# Editing a minibinder against a Halomonadaceae STAS domain-containing protein

The starting design was an 85-residue helical minibinder that laid its first three helices against a mostly helical face of the target, a STAS domain-containing protein from Halomonadaceae.

Target sequence: MSLLLDRGGVRLEASPARLAVTGNVDFDMAAQLAEAGSGWLAEQPSGSRMELDLSGVEQVSSAALSVLLEWTRCSRAAGIQLDSVRLSQPLLRLTRVAGLDALLPVAETSFS

Starting binder: DDDDDDEEVIRAFARADRRALLNTIRYLTRVVRDFIEEDDAATEEKIAQLRRIIRFLERLVREVDSPRIAARLRRLIEYIERRIQ

Binder helix 1 lay mainly along target R93, L94 and V97. Helix 2 ran from target F27 along the S62–R73 helix to L103, and helix 3 covered target R96–A102. All structures and binding effects described here were computed, not measured.

## 1. D5V

D5V brought no predicted change from the running best, here the starting design. Binder D5, in helix 1, had only grazed target R93, whereas valine rested against it. The added contact apparently counted for little, and D5 stayed.

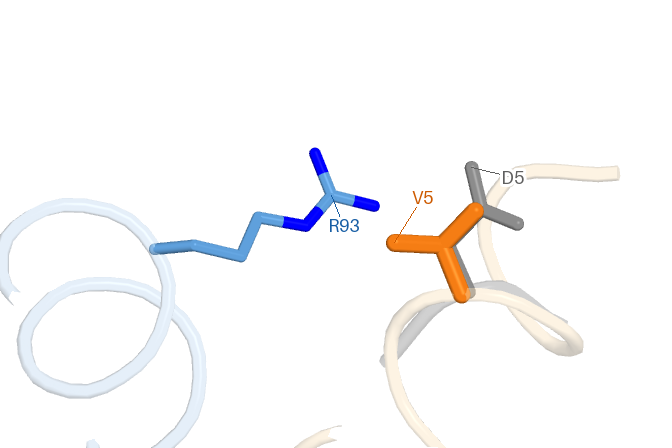
D5V beside target R93, with the old side chain gray, the new one orange and target residues blue. Each close-up shows one of several predicted models, with close polar atoms joined by dashes; the description keeps to bonds found in a majority of the models.

## 2. A20S/V31F

The computed verdict on A20S/V31F was strongly stabilizing for binding, and it became the running best. Both edits lay in helix 2. Binder S20 kept alanine's contact with target F27 and added a hydrogen bond to target S62. Binder V31 had touched target L69 and R73, while F31 also reached T72, L100, L103 and L104.

The ring plausibly filled a leucine-rich hollow that valine was too short to occupy, although this round did not separate the two edits.

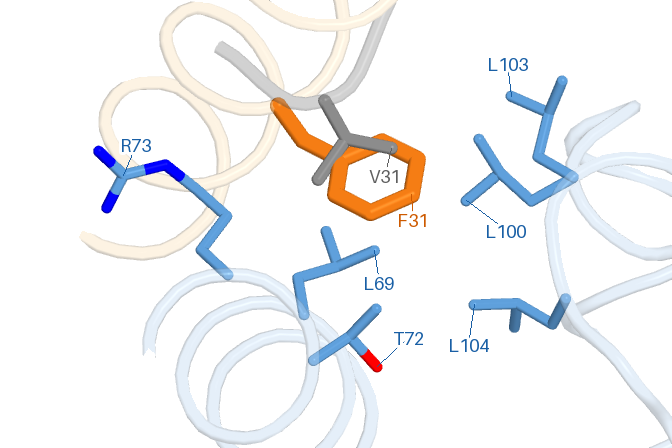
V31F among target L69, T72, R73, L100, L103 and L104.

## 3. Y27L

Introducing Y27L left the binder's predicted affinity about the same. In helix 2, binder Y27 had lain against target S66 and E70. Leucine kept S66 but exchanged E70 for the nonpolar L69, seemingly an even trade. The edit was not kept.

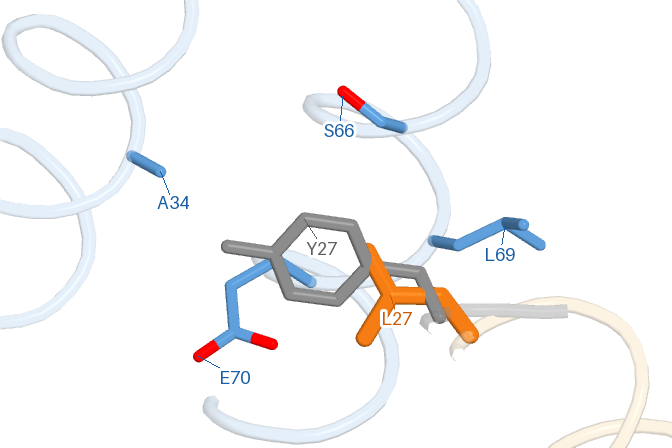
Y27L with target A34, S66, L69 and E70.

## 4. F31M

Applied to the running best, F31M was predicted to be highly detrimental to binding. Methionine still reached target L69, T72, L103 and L104, but lost the ring's contacts with R73 and L100. Hydrophobicity alone therefore seemed insufficient: a slim, flexible chain probably could not fill this site as a broad, rigid ring did. Binder F31 stayed.

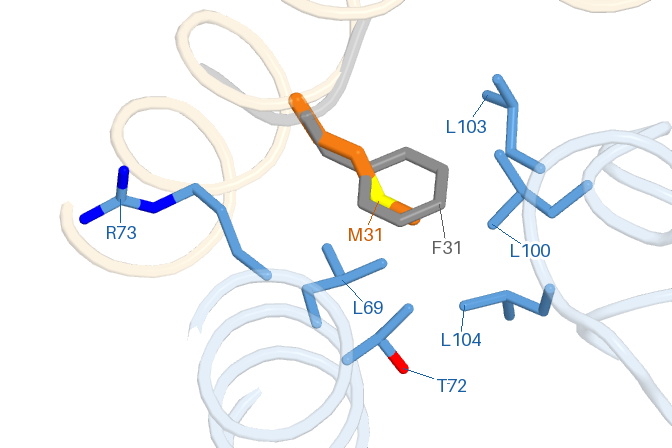
F31M among target L69, T72, R73, L100, L103 and L104.

## 5. Y27Q

Y27Q came out as a predicted gain and was carried forward. Where tyrosine had met target S66 and E70, glutamine met L69 and E70. Unlike leucine in round 3, it reached L69 without giving up E70. Its methylene groups and polar tip may have suited this border between nonpolar and charged surface, though no hydrogen bond appeared.

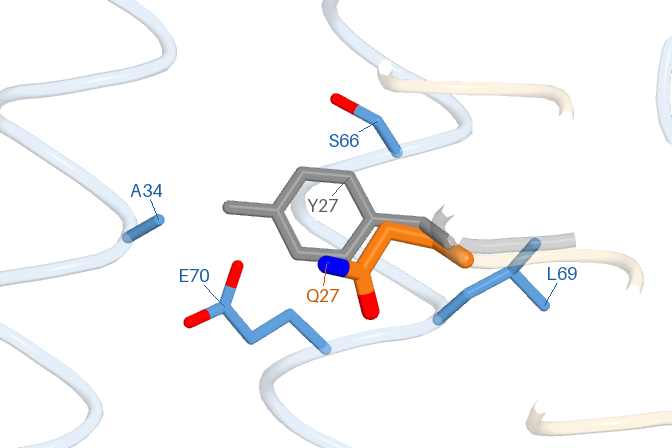
Y27Q with target A34, S66, L69 and E70.

## 6. D5Y/D6E

D5Y/D6E was modelled as roughly level with the running best. In helix 1, binder Y5 turned a glancing contact with target R93 into packing and a hydrogen bond. Binder E6 still touched target V97 but lacked the salt bridge that D6 had made to R93. One way of holding the arginine may simply have replaced another, and neither edit was kept.

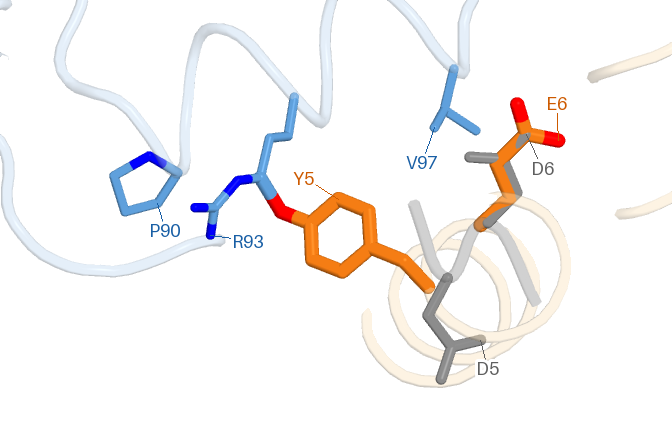
D5Y/D6E near target P90, R93 and V97.

## 7. D6Q/F56Y

For D6Q/F56Y, the predicted effect was destabilizing for binding, and the pair was dropped. Binder Q6 stayed against target V97 but, being uncharged, lost the salt bridge to R93. In helix 3, binder Y56 touched target V97 and A98 just as phenylalanine had. Binder Q27 also lost contact with target E70.

The missing charge or a hydroxyl beside a nonpolar patch could have been responsible, although round 6 had lost the same salt bridge without a net penalty.

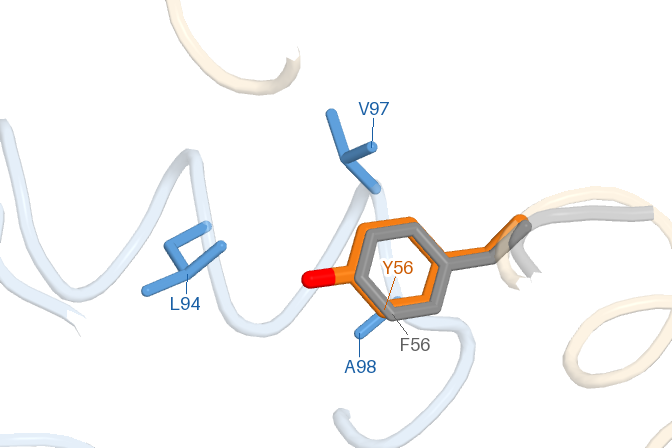
F56Y with target L94, V97 and A98.

## 8. T24V

Putting T24V into the binder left its expected affinity essentially unchanged. Valine, similar in shape to threonine, preserved this helix 2 position's contacts with target S62, L65 and S66, but could not hydrogen-bond to the S62 backbone. The bond from binder S20 to target S62 also disappeared. Neither bond appeared essential, but the running best retained T24.

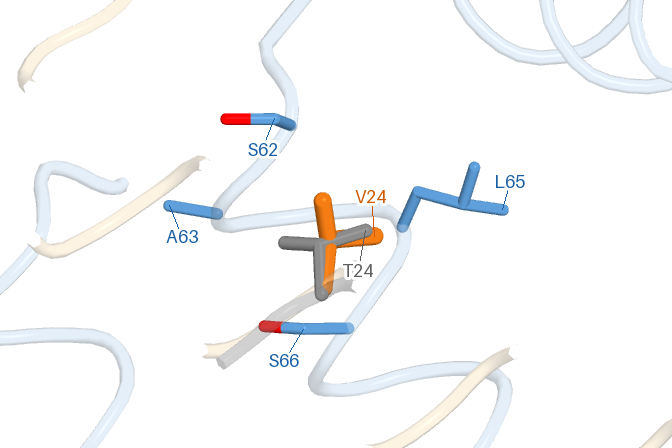
T24V with target S62, A63, L65 and S66.

## 9. R30G

R30G was predicted to be neutral for binding the target. Binder R30, in helix 2, had leaned on target R73, bringing like charges together, while glycine scarcely reached it. Any relief from repulsion may have been offset by lost packing or by glycine's poor fit in helices. R30 stayed.

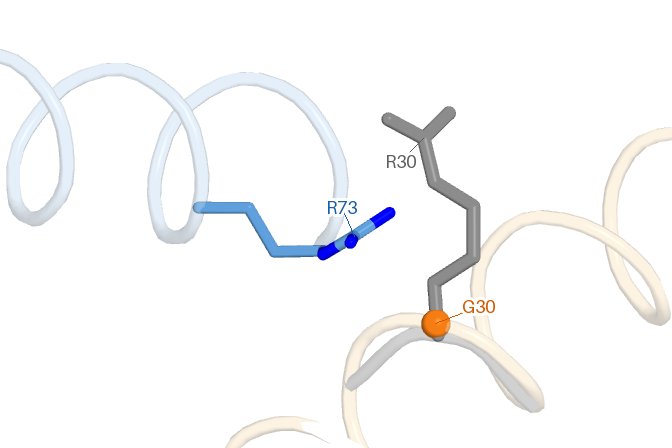
R30G beside target R73.

## 10. F13V/T24L

F13V/T24L gave a computed gain and became the running best. In helix 1, shrinking binder F13 to valine kept target L94 but released S62 and L65. Binder L24 lay against those same released residues and made a backbone hydrogen bond to target S66, while the bonds from binder positions 20 and 24 to S62 were lost. Binder R19 gained a salt bridge with target D28.

Since valine at position 24 had been neutral, the larger leucine may have used room vacated by the ring, but neither edit was tested alone.

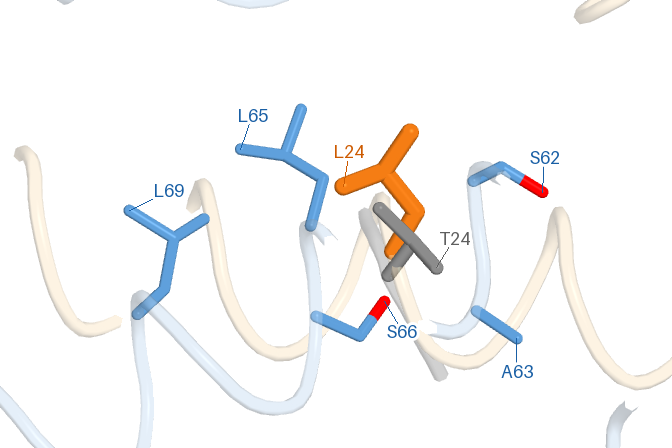
T24L with target S62, A63, L65, S66 and L69.

## 11. A16Q/L28M/F35Y/Q49R

A16Q/L28M/F35Y/Q49R was a predicted improvement on the running best, and all four edits were kept. Binder A16, in a loop, had only brushed target S62. Glutamine hydrogen-bonded to that serine and to the backbone of target V60 and S62. In helix 2, binder M28 kept target L100 but lost L69, and Y35 still met target L103. In helix 3, binder R49 touched target A102 and L103 as glutamine had.

The salt bridges from binder D6 to target R93 and binder R19 to target D28 disappeared. The new hydrogen bonds offered the most visible explanation for the gain, but credit belonged to the set.

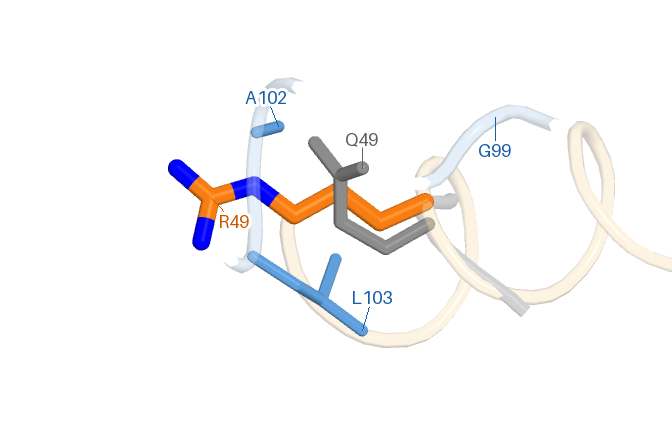
Q49R with target G99, A102 and L103.

## 12. V13K

The modelled verdict on V13K was destabilizing for binding. Binder V13 by now only skimmed target V60, S62 and L94, whereas lysine pressed against L94. Other contacts appeared too, including the salt bridge from binder R19 to target D28, so the contacts did not explain the loss. Partly burying a charge beside a leucine was one possible cost. V13 stayed.

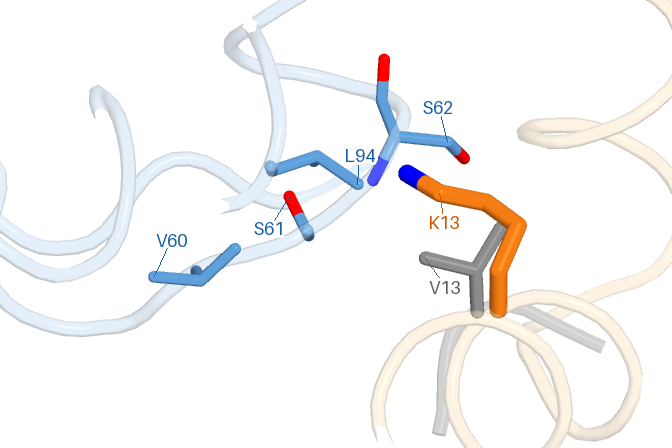
V13K with target V60, S61, S62 and L94.

## 13. D5E/N23R/Q27V/R30P

Introducing D5E/N23R/Q27V/R30P left predicted affinity about where it was, and none was kept. Binder E5, like D5, had no steady partner. Binder N23 had hardly reached target S66, but arginine touched A30 and S66, hydrogen-bonded to S66 and formed a salt bridge with E70. Binder V27 kept target L69 and E70 but lost S66, and binder P30 touched target R73 without the charge repulsion.

Proline may have strained helix 2 enough to cancel any benefit, though the individual effects were not separated.

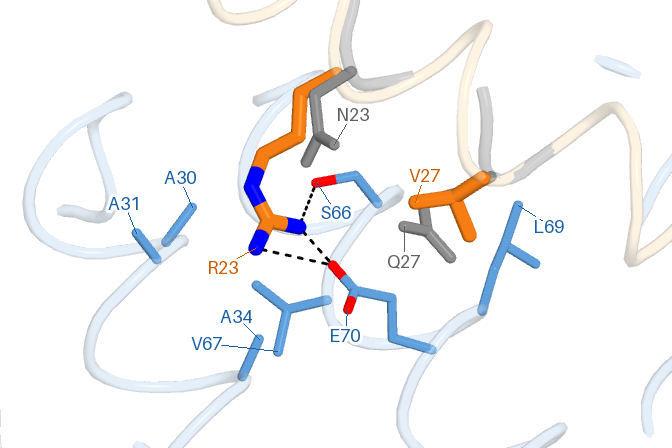
N23R/Q27V with nearby target residues, including A30, S66, L69 and E70.

## 14. F56L

On this binder, F56L was predicted to be detrimental to binding and was discarded. Leucine still met target V97 and A98, but nearby binder R52 lost contact with target G99. Together with round 7, this suggested that the patch preferred a large, wholly nonpolar ring, although only leucine was tested alone.

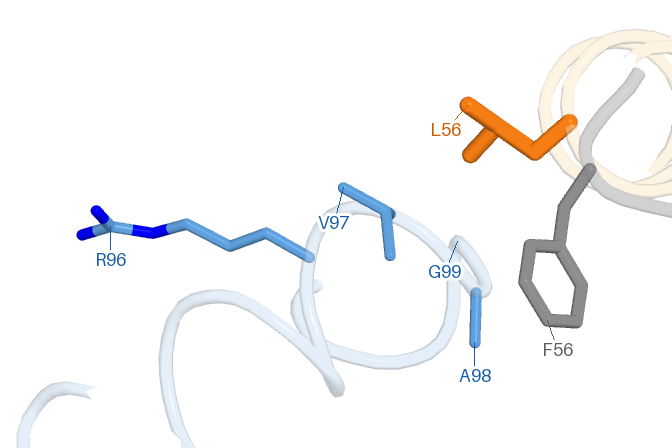
F56L with target R96, V97, A98 and G99.

## 15. I53V/I80L

I53V/I80L came out neutral in the prediction and was not adopted. In helix 3, the shorter V53 kept target G99 but lost L100, while binder M28 picked up target L69, perhaps compensating. Binder position 80, in helix 4, had no lasting contact with the target as either residue.

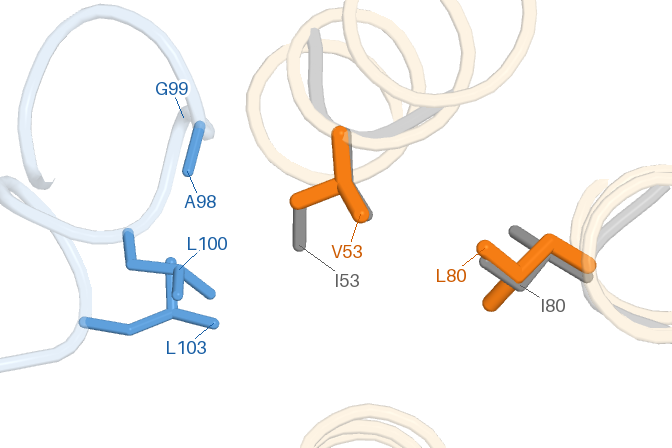
I53V/I80L, shown with target A98, G99, L100 and L103.

## 16. I10L

I10L produced no appreciable computed change from the running best. Both isomers rested on target V97 from helix 1, and the salt bridge from binder D6 to target R93 returned without evident benefit. Either aliphatic shape seemed adequate, and I10 stayed.

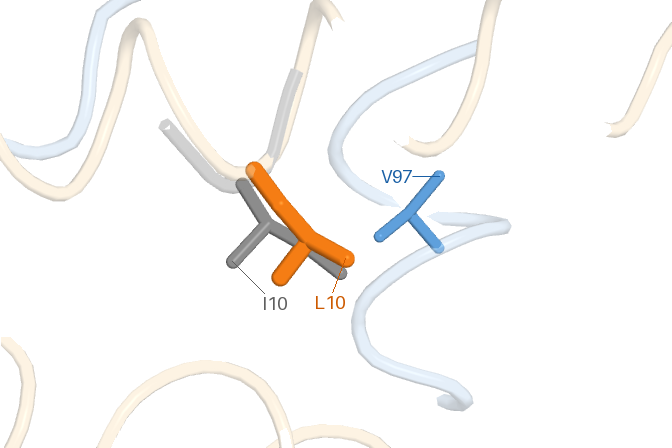
I10L beside target V97.

## The resulting design

The overall best was the design from round 11, carrying F13V/A16Q/A20S/T24L/Y27Q/L28M/V31F/F35Y/Q49R. It was predicted to bind far better than the start, and its interface was modelled with confidence.

Final binder: DDDDDDEEVIRAVARQDRRSLLNLIRQMTRFVRDYIEEDDAATEEKIARLRRIIRFLERLVREVDSPRIAARLRRLIEYIERRIQ

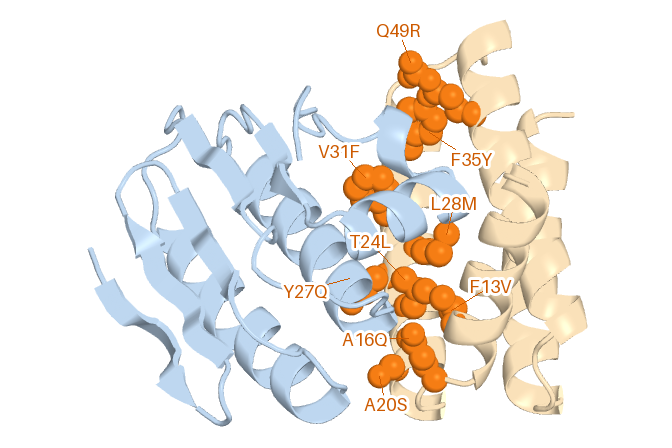
The whole final complex, with the target pale blue, the binder pale orange and side chains that differ from the start as orange spheres.

## What the predictions favored

The predictions most clearly favored phenylalanine at two binder positions: 31, among target L69, L100, L103 and L104, and 56, over target V97 and A98. Glutamine was preferred at binder position 27, bordering target L69 and E70.

Around target V60–S66, they favored a small nonpolar residue at binder position 13, leucine at 24 and a hydrogen-bonding glutamine at 16, though each was adopted in combination with other edits. Binder D34 and R52 made salt bridges with target R73 and D101, respectively, in both the starting and final designs, but were never varied.

The edits to avoid were non-aromatic replacements such as F31M and F56L, lysine at binder position 13, and the D6Q/F56Y pair. Extra contact with target R93 and removal of the like charge near target R73 brought no predicted gain. Overall, the predictions favored close-fitting rings on the target's nonpolar patches, with uncharged polar side chains along their edges.